Interviewer: The target is an ester cyclase from Mycolicibacterium fortuitum: MPPKVVDWMSSFMRAFPDMQHRPFQILADDDQAAFLIEITGNHTGSLALSDGNVLPPTGRALKLTISEFWKFTEGKVSEYRVIYDRIEFLAQIGIDAVPAAQ

The starting binder is an antibody Fv: VH: QVQLQQSGAELVRPGTSVKVSCKASGYTFTSYNMEWIKQRPGQGLEWIGVIKPGFDDTNYNEKFRVKATLTADKSSSTAYMQLSSLTSDDSAVYFCARSIFDYWGQGTLVTVSA VL: DIVMTQAAPSVPVTPGESVSISCRSSKSLLTPFGFSQLFWFLQRPGQSPQVLIYRASERASGVPDRFSGSGSGTAFTLRISRVEAEDVGVYYCMQNLYGQGTFGSGTRLEIK

The two are predicted to dock like this:
Amino acid sequence: MPPKVVDWMSSFMRAFPDMQHRPFQILADDDQAAFLIEITGNHTGSLALSDGNVLPPTGRALKLTISEFWKFTEGKVSEYRVIYDRIEFLAQIGIDAVPAAQ
Amino acid sequence: QVQLQQSGAELVRPGTSVKVSCKASGYTFTSYNMEWIKQRPGQGLEWIGVIKPGFDDTNYNEKFRVKATLTADKSSSTAYMQLSSLTSDDSAVYFCARSIFDYWGQGTLVTVSA
Amino acid sequence: DIVMTQAAPSVPVTPGESVSISCRSSKSLLTPFGFSQLFWFLQRPGQSPQVLIYRASERASGVPDRFSGSGSGTAFTLRISRVEAEDVGVYYCMQNLYGQGTFGSGTRLEIK
Repeated sequence: MPPKVVDWMSSFMRAFPDMQHRPFQILADDDQAAFLIEITGNHTGSLALSDGNVLPPTGRALKLTISEFWKFTEGKVSEYRVIYDRIEFLAQIGIDAVPAAQ
Repeated sequence: QVQLQQSGAELVRPGTSVKVSCKASGYTFTSYNMEWIKQRPGQGLEWIGVIKPGFDDTNYNEKFRVKATLTADKSSSTAYMQLSSLTSDDSAVYFCARSIFDYWGQGTLVTVSA
Repeated sequence: DIVMTQAAPSVPVTPGESVSISCRSSKSLLTPFGFSQLFWFLQRPGQSPQVLIYRASERASGVPDRFSGSGSGTAFTLRISRVEAEDVGVYYCMQNLYGQGTFGSGTRLEIK
């Protein structure tokens, strides 16, 4: 896995230590795979955000559908992409996605 | 301090039901799932199922789907497991454990005796 | 159902030496996140089980570094270096990858 992807995924897994993955659609070719996955977990760990801020645990439940693409080169993951609804994610953990008026 | 306190030992007759409790303290009950595990005397561990108060959801090992019913009372921070139609095969110690198994109850011995 | 197999029902060890305990799964435990959803537990005589290892290789809080987990996919190993008398008990592997938990049959660690 590329190092930045591993760092981001590790942060997410630390935030949701009981996270479960339930793939419900899988398409694969010789060197690629695509997934639709239901992710569930409780927000009981700290979450590092992309802006450098750390969100403390909220205790809220998360149930989110994500899509992932994996590409393999010489038997190793050479590309990993994840697409998910960030507004829905933030809303579920209690974060207002609409910026505060200042 | 996190603590899971289970109800006391039960001696019951075949064909009846029993309800085991697991009272949680020291953390927010709805922020964690509760797992239930069976261990017969001198035997290994069997996963019964999980109740997820934050999701209002329950998932069972198919082997126990008819035998066990998992419930929770959020107001008392207590998880329950009811075992129905008891037989001698149900005689065991039953544990509750918080997700991710970092804290366990002390176990409840259930003995089914004719 | 994912079957968890611990082939050795017991393993003798001399205190101070190292031992390895094996666990195999009937299906890959690898998640799309690149980790394997496998736990290791110790149950000491007369006690509740305690978690030692998460995600095949991550030590739980308070677990000494002489315990280490390795492996991925379908084959896993718990290694205990410098075994102490308090390490006596039964070791279980367990998976809950798709929300359906299963335990291995257990491996008892015995002091020679």

How does it sit?

Designer: Every structure and binding change here is a computational prediction, not an observation. Numbering runs sequentially along each chain.

On the heavy chain, CDR-H1 meets target Asn42, Thr44 and Gly59, CDR-H2 rests on the strands around target Thr40 and Ala61, and CDR-H3 covers target loop residues Pro17 and Asp18. On the light chain, CDR-L1 lies against target His21 and the helix bearing Met9 and Met13, CDR-L2 hydrogen-bonds to the target backbone nearby, and CDR-L3 holds target Gln20 and Pro23.

Interviewer: Heavy Phe55 covers target Thr40, Gly41, Ala61 and Leu62, and light Phe33 covers target Met9, Phe12, Met13, Met19 and Ile66. Does heavy F55W + light F33H undermine that fit?

Designer: Yes, predicted binding is far worse, and no reliable pose emerges. Tryptophan may be too bulky, or histidine too polar for that greasy patch. The starting design remains the template, the best design so far.

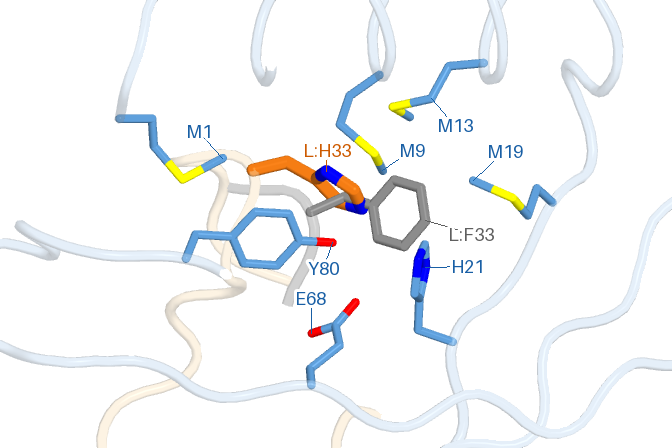
Light F33H near target Met9, Met13 and Met19, with the old side chain gray, the new one orange and target residues blue. The close-ups each come from a single predicted structure, whose polar contacts are dashed; the text counts only contacts that most of the models share.

Interviewer: Light Pro32 touches target His21 and Ile37, and light Tyr98 touches target Pro23. Does heavy F55L + light P32K + light Y98N leave binding intact?

Designer: No, modelled binding is badly impaired. Without a dependable pose, the contacts cannot say which mutation is responsible.

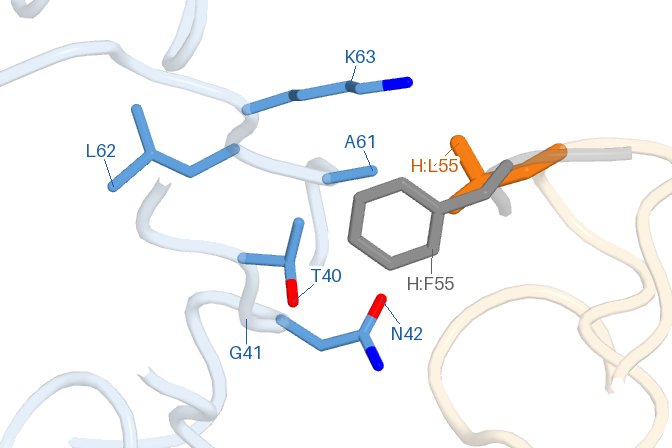
Heavy F55L laid onto the earlier pose, near target Thr40, Ala61 and Leu62.

Interviewer: Heavy Ser99 grazes target Asp18, and light Phe35 lies against target Met13 and His21. Does heavy F55Y + heavy S99N + light F35S improve recognition?

Designer: No, predicted recognition worsens sharply, and the binder's placement is uncertain. Serine probably cannot cover what the light Phe35 ring does, though the other mutations could contribute.

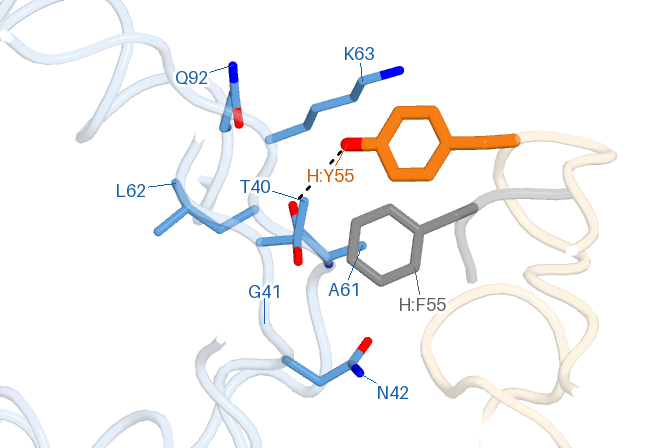
Heavy F55Y near target Thr40, Ala61 and Leu62.

Interviewer: Light Thr31 and Pro32 both touch target His21, the proline also reaching target Ile37. Does light T31Y + P32F bind better?

Designer: Yes, computed binding goes up, and this becomes the template. Light Tyr31 rests on target Met13 and His21 and hydrogen-bonds to the histidine, while light Phe32 meets target His21 and Trp70. Together the larger rings seem to suit these aromatic neighbours, although light Phe33 loses target Phe12 and Met19.

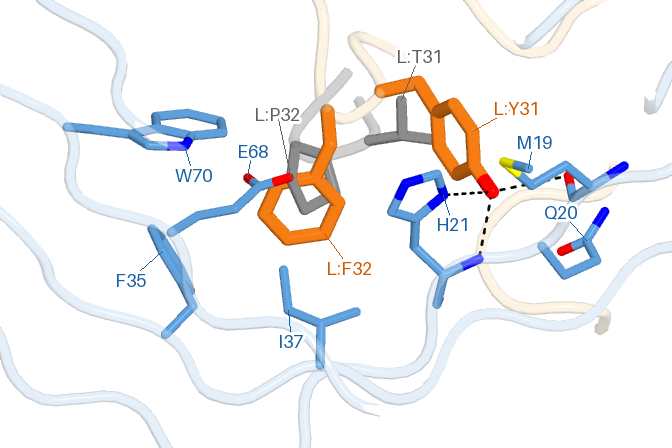
Light T31Y + P32F near target His21, Ile37 and Trp70.

Interviewer: Light Asn96 now only brushes target Gln20. Does light N96R undermine the template?

Designer: No, it keeps pace in the predictions, but is not carried forward. The arginine hydrogen-bonds to target Gln20 through its backbone, which needs no particular side chain.

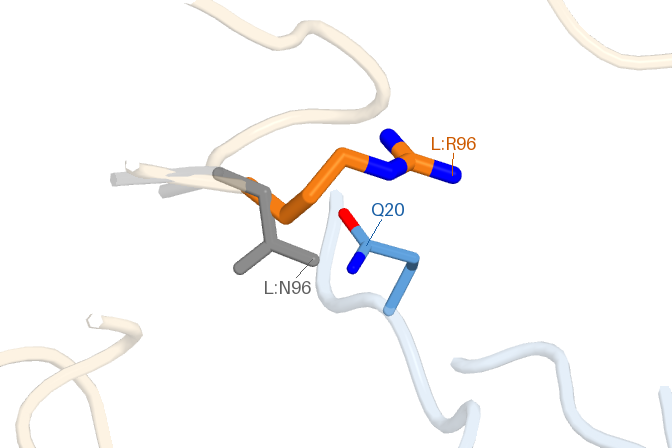
Light N96R beside target Gln20.

Interviewer: Light N96R + Y98N also replaces the ring lying on target Pro23. Is binding left intact?

Designer: No, predicted binding is impaired. Light Arg96 makes its backbone bond, but light Asn98 only skims target Gln20 through Pro23. Since N96R alone is neutral, the likely cost is losing tyrosine's flat face against the proline.

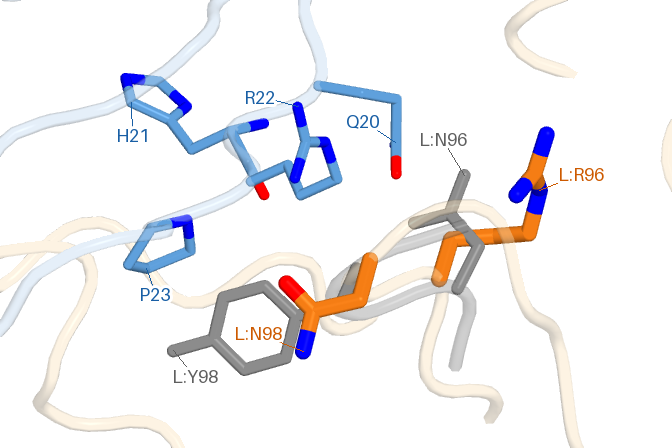
Light N96R + Y98N near target Gln20, His21, Arg22 and Pro23.

Interviewer: Heavy Lys52 hardly reaches target Thr40, while light Tyr31 engages target Met13 and His21. Does heavy K52A + light Y31L improve recognition?

Designer: No, modelled recognition is much worse, with no trustworthy pose. Leucine cannot supply tyrosine's hydrogen bond, but removing the lysine may matter too.

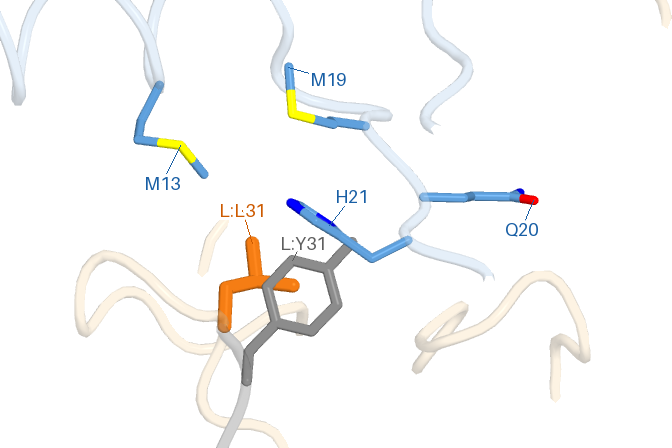
Light Y31L near target Met13 and His21.

Interviewer: Heavy Phe55 currently spans target Thr40, Gly41, Ala61, Leu62 and Lys63. Does heavy F55L alone bind better?

Designer: Yes, predicted binding rises, making this the template. Leucine keeps target Thr40, Ala61 and Lys63. Heavy Lys52 gains a hydrogen bond to target Thr40, and heavy Asp57 a salt bridge to target Lys63. A smaller hydrophobic side chain may let these polar neighbours settle in. The earlier loss involving F55L probably reflects its companions or the different template.

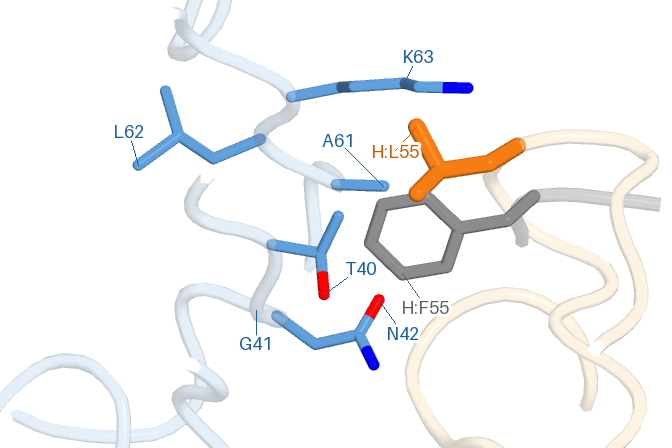
Heavy F55L near target Thr40, Ala61 and Lys63.

Interviewer: In this template, the backbones of light Asn96 and Gly99 bond to target Gln20, and light Leu97 grazes target Gln20 and His21. Does light N96R + L97V + G99Q undermine that?

Designer: No, it is predicted to build on it and becomes the template. Light Arg96, Tyr98 and Gln99 all make backbone hydrogen bonds to target Gln20, while light Val97 stays peripheral. Light Gln99 also lies against target Gln20 and bonds to target Thr40, although light Arg55 loses its bond to target Pro17. Glutamine's polar reach plausibly helps, but this step does not isolate it.

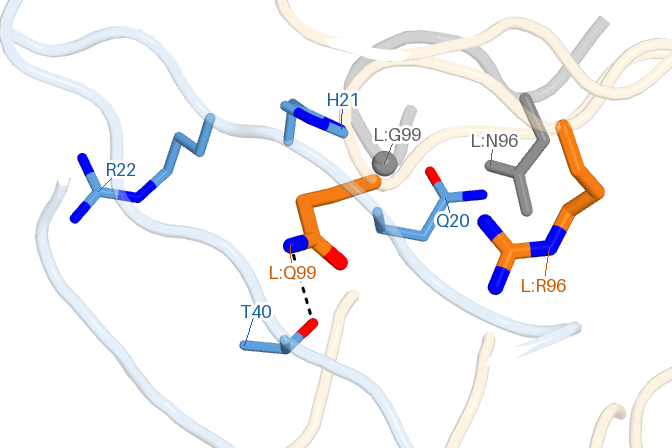
Light N96R + G99Q near target Gln20 and Thr40.

Interviewer: Light Arg96 holds target Gln20 through its backbone. Does light R96F leave binding intact?

Designer: No, computed binding weakens. The backbone bond survives and light Phe33 gains target Glu68, but light Gln99 loses its bond to target Thr40. The rigid ring may shift the loop.

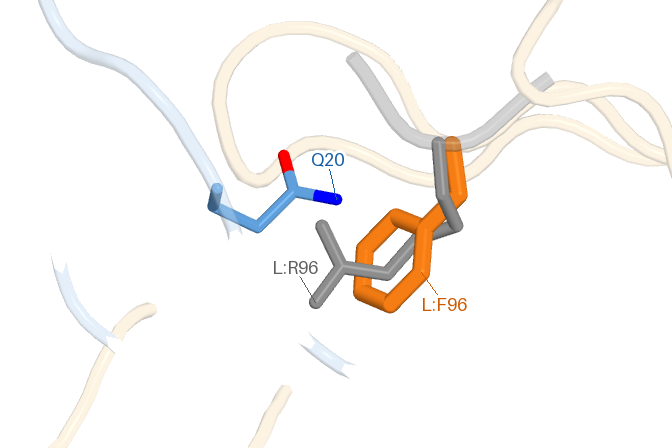
Light R96F beside target Gln20.

Interviewer: Heavy Leu55 sits on target Thr40, Ala61 and Lys63, and light Tyr98 and Gln99 between them hold target Gln20, Pro23 and Thr40. Does heavy L55Y + light Y98N + light Q99V improve recognition?

Designer: No, predicted recognition falls steeply. Heavy Tyr55 bonds to the backbone of target Gly41 and Leu62, but the heavy Asp57 salt bridge goes, as do the CDR-L3 backbone bonds to target Gln20. The new bonds apparently cannot pay for those losses.

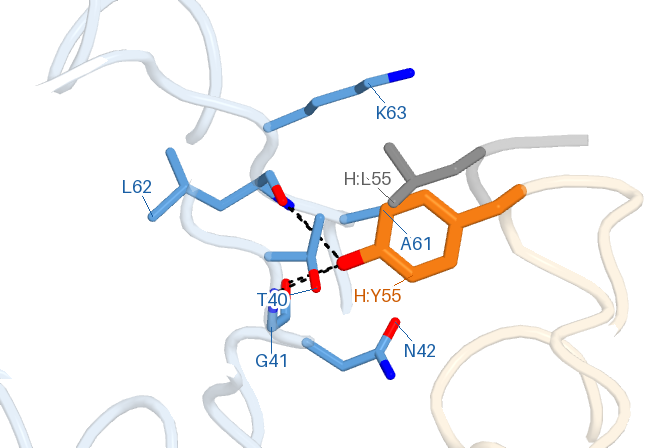
Heavy L55Y near target Gly41, Leu62 and Lys63.

Interviewer: Light Tyr31 and Gly34 now just brush target Met9, and light Arg55 leans on target Met13. Does light Y31K + G34T + R55V undermine the template?

Designer: Yes, severely, in the model. Light Lys31 finds no lasting contact, light Thr34 grazes target Met13, and light Val55 meets target Pro17. The heavy Asp57 salt bridge also disappears, suggesting that the whole binder sits differently.

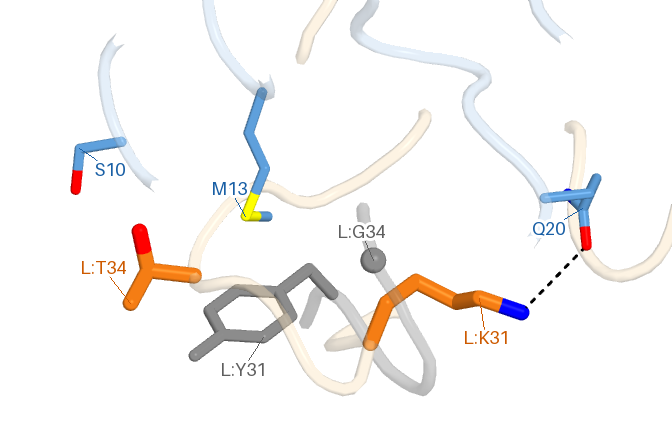
Light Y31K + G34T near target Ser10, Met13 and Gln20, with the old binder laid onto the new pose.

Interviewer: Light Phe33 now rests on target His21, and light Val97 skims target Gln20. Does light F33Y + V97I leave binding intact?

Designer: Yes, predicted binding is essentially untouched, and the template stays. Light Tyr33 keeps target His21, adds target Met9 and hydrogen-bonds to target Glu68, while light Ile97 remains marginal. The new bond may only repay the cost of stripping water from its partners.

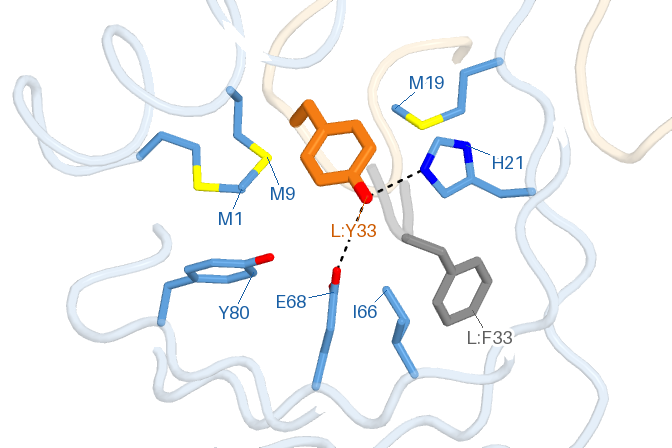
Light F33Y near target Met9, His21 and Glu68, with the old binder laid onto the new pose.

Interviewer: Light Y31N + F33Y + V97L changes those same positions, plus the tyrosine brushing target Met9. Does it bind better?

Designer: No, it is expected to bind far worse. Light Tyr33 again bonds to target Glu68, but light Asn31 and Leu97 make only glancing contacts, and light Gln99 loses its bond to target Thr40. Earlier designs tolerate Tyr33 and Leu97, so suspicion falls on Y31N, perhaps through loop shape.

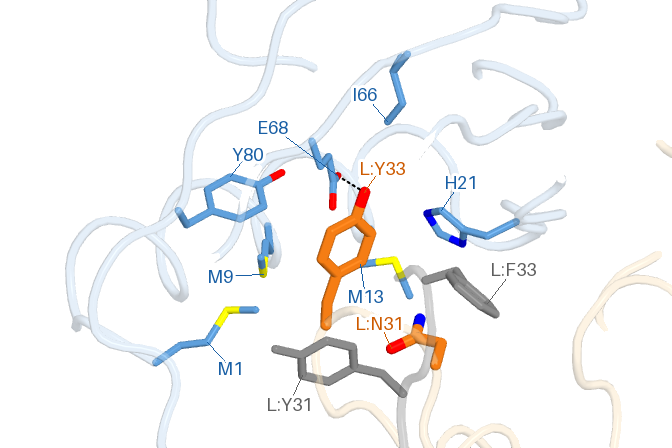
Light Y31N + F33Y near target Met13, His21 and Glu68, with the old binder laid onto the new pose.

Interviewer: Heavy Tyr32 covers target Thr44, heavy Gly54 grazes target Ala61, and light Gly34 grazes target Met9. Does heavy Y32S + heavy G54R + light G34D undermine the fit?

Designer: Yes, the predicted loss is large. Heavy Arg54 bonds to the backbone of target Gly59, and light Asp34 to target His21. However, heavy Ser32 gives up target Thr44, heavy Ser31 loses its bond to target Gly59, light Phe35 leaves target Met13, and the salt bridge breaks. The new contacts seem to displace established ones.

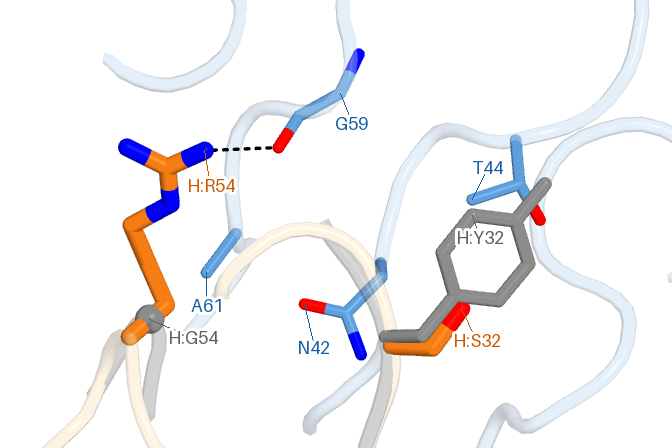
Heavy Y32S + G54R near target Asn42, Thr44, Gly59 and Ala61.

Interviewer: Beside heavy Tyr32 on target Thr44, heavy Asn33 bonds to target Asn42. Does heavy Y32Q + N33H improve recognition?

Designer: No, computed recognition is far worse. Histidine preserves that bond, but glutamine scarcely reaches target Thr44, and heavy Ser31 again loses its bond to target Gly59. The tyrosine may brace CDR-H1, though it is never replaced alone.

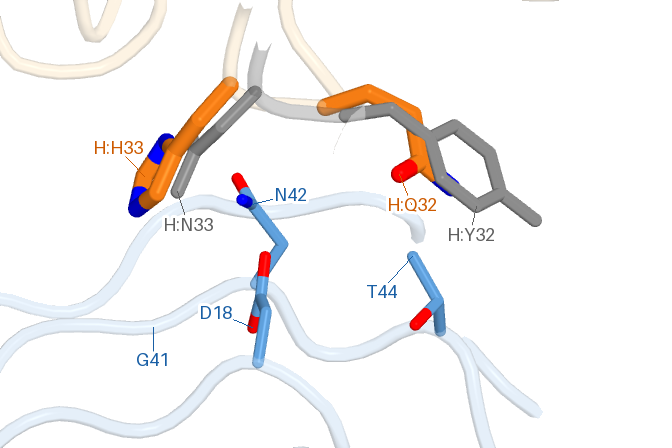
Heavy Y32Q + N33H near target Asn42 and Thr44.

Interviewer: Heavy Leu55 meets target Thr40, Ala61 and Lys63, light Tyr31 brushes target Met9, and light Arg96 bonds to target Gln20. Does heavy L55F + light Y31F + light R96T bind better?

Designer: No, predicted binding is worse. Light Thr96 keeps the backbone bond and light Phe31 makes only faint contacts, while the salt bridge and the bond from light Gln99 to target Thr40 vanish. That fits leucine's earlier advantage at heavy 55, though all three mutations could contribute.

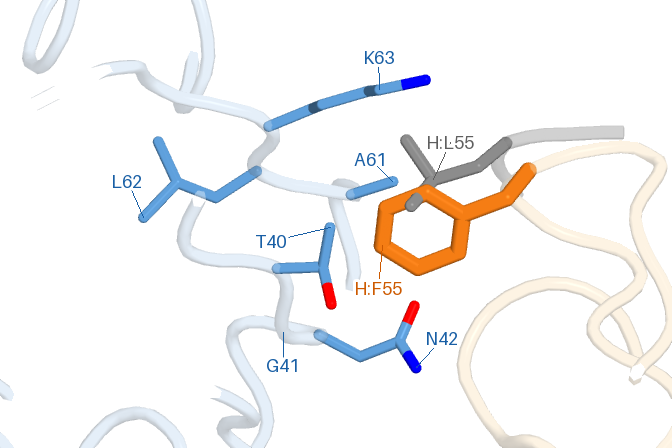
Heavy L55F near target Thr40, Ala61 and Lys63.

Interviewer: Does heavy L55K, replacing that same leucine on target Thr40, Ala61 and Lys63, undermine the template?

Designer: Yes, modelled binding drops greatly. The lysine makes no stable contact, and light Gln99 stops lying against target Gln20, although heavy Lys52 gains a bond to target Asn42. A positive charge probably suits neither the small nonpolar patch nor neighbouring target Lys63.

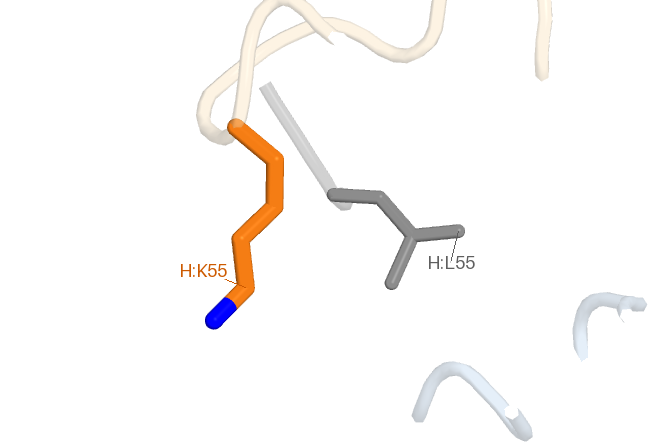
Heavy L55K, with the old binder laid onto the new pose and no target residue close enough to draw.

Interviewer: Which design comes out best overall?

Designer: The one carrying heavy F55L and light T31Y + P32F + N96R + L97V + G99Q. It has a confidently modelled interface and is predicted to bind far better than the start: VH: QVQLQQSGAELVRPGTSVKVSCKASGYTFTSYNMEWIKQRPGQGLEWIGVIKPGLDDTNYNEKFRVKATLTADKSSSTAYMQLSSLTSDDSAVYFCARSIFDYWGQGTLVTVSA VL: DIVMTQAAPSVPVTPGESVSISCRSSKSLLYFFGFSQLFWFLQRPGQSPQVLIYRASERASGVPDRFSGSGSGTAFTLRISRVEAEDVGVYYCMQRVYQQGTFGSGTRLEIK

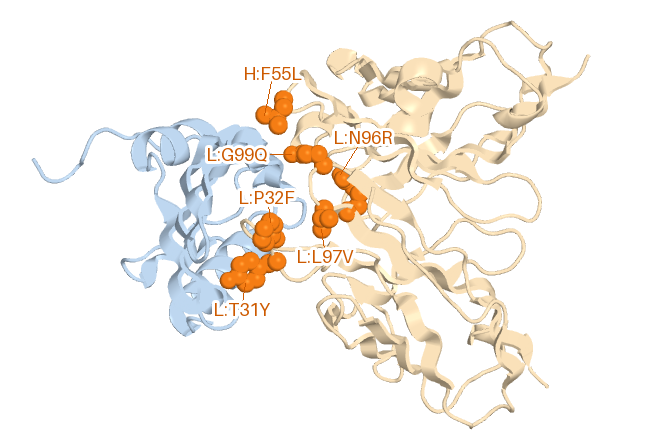
The whole final complex, target pale blue and binder pale orange, with side chains that differ from the start as orange spheres.

Interviewer: What does this target want from a binder?

Designer: The predictions favor a compact hydrophobic leucine at heavy 55, flanked by heavy Lys52 bonding to target Thr40 and heavy Asp57 pairing with target Lys63. They favor aromatics at light 31, 32, 33 and 35 around target Met13, His21 and Trp70. In CDR-L3, they favor backbone bonds to target Gln20, tyrosine at light 98 over target Pro23, and glutamine at light 99 reaching target Thr40. Heavy Ser31, Tyr32 and Asn33 appear worth keeping against target Gly59, Thr44 and Asn42.

Single mutations argue against lysine or phenylalanine at heavy 55 and phenylalanine at light 96. Combined steps argue, less directly, against replacing light Tyr31, light Tyr98 or heavy Tyr32, and against adding hydrogen bonds at the expense of those already holding the loops on the target.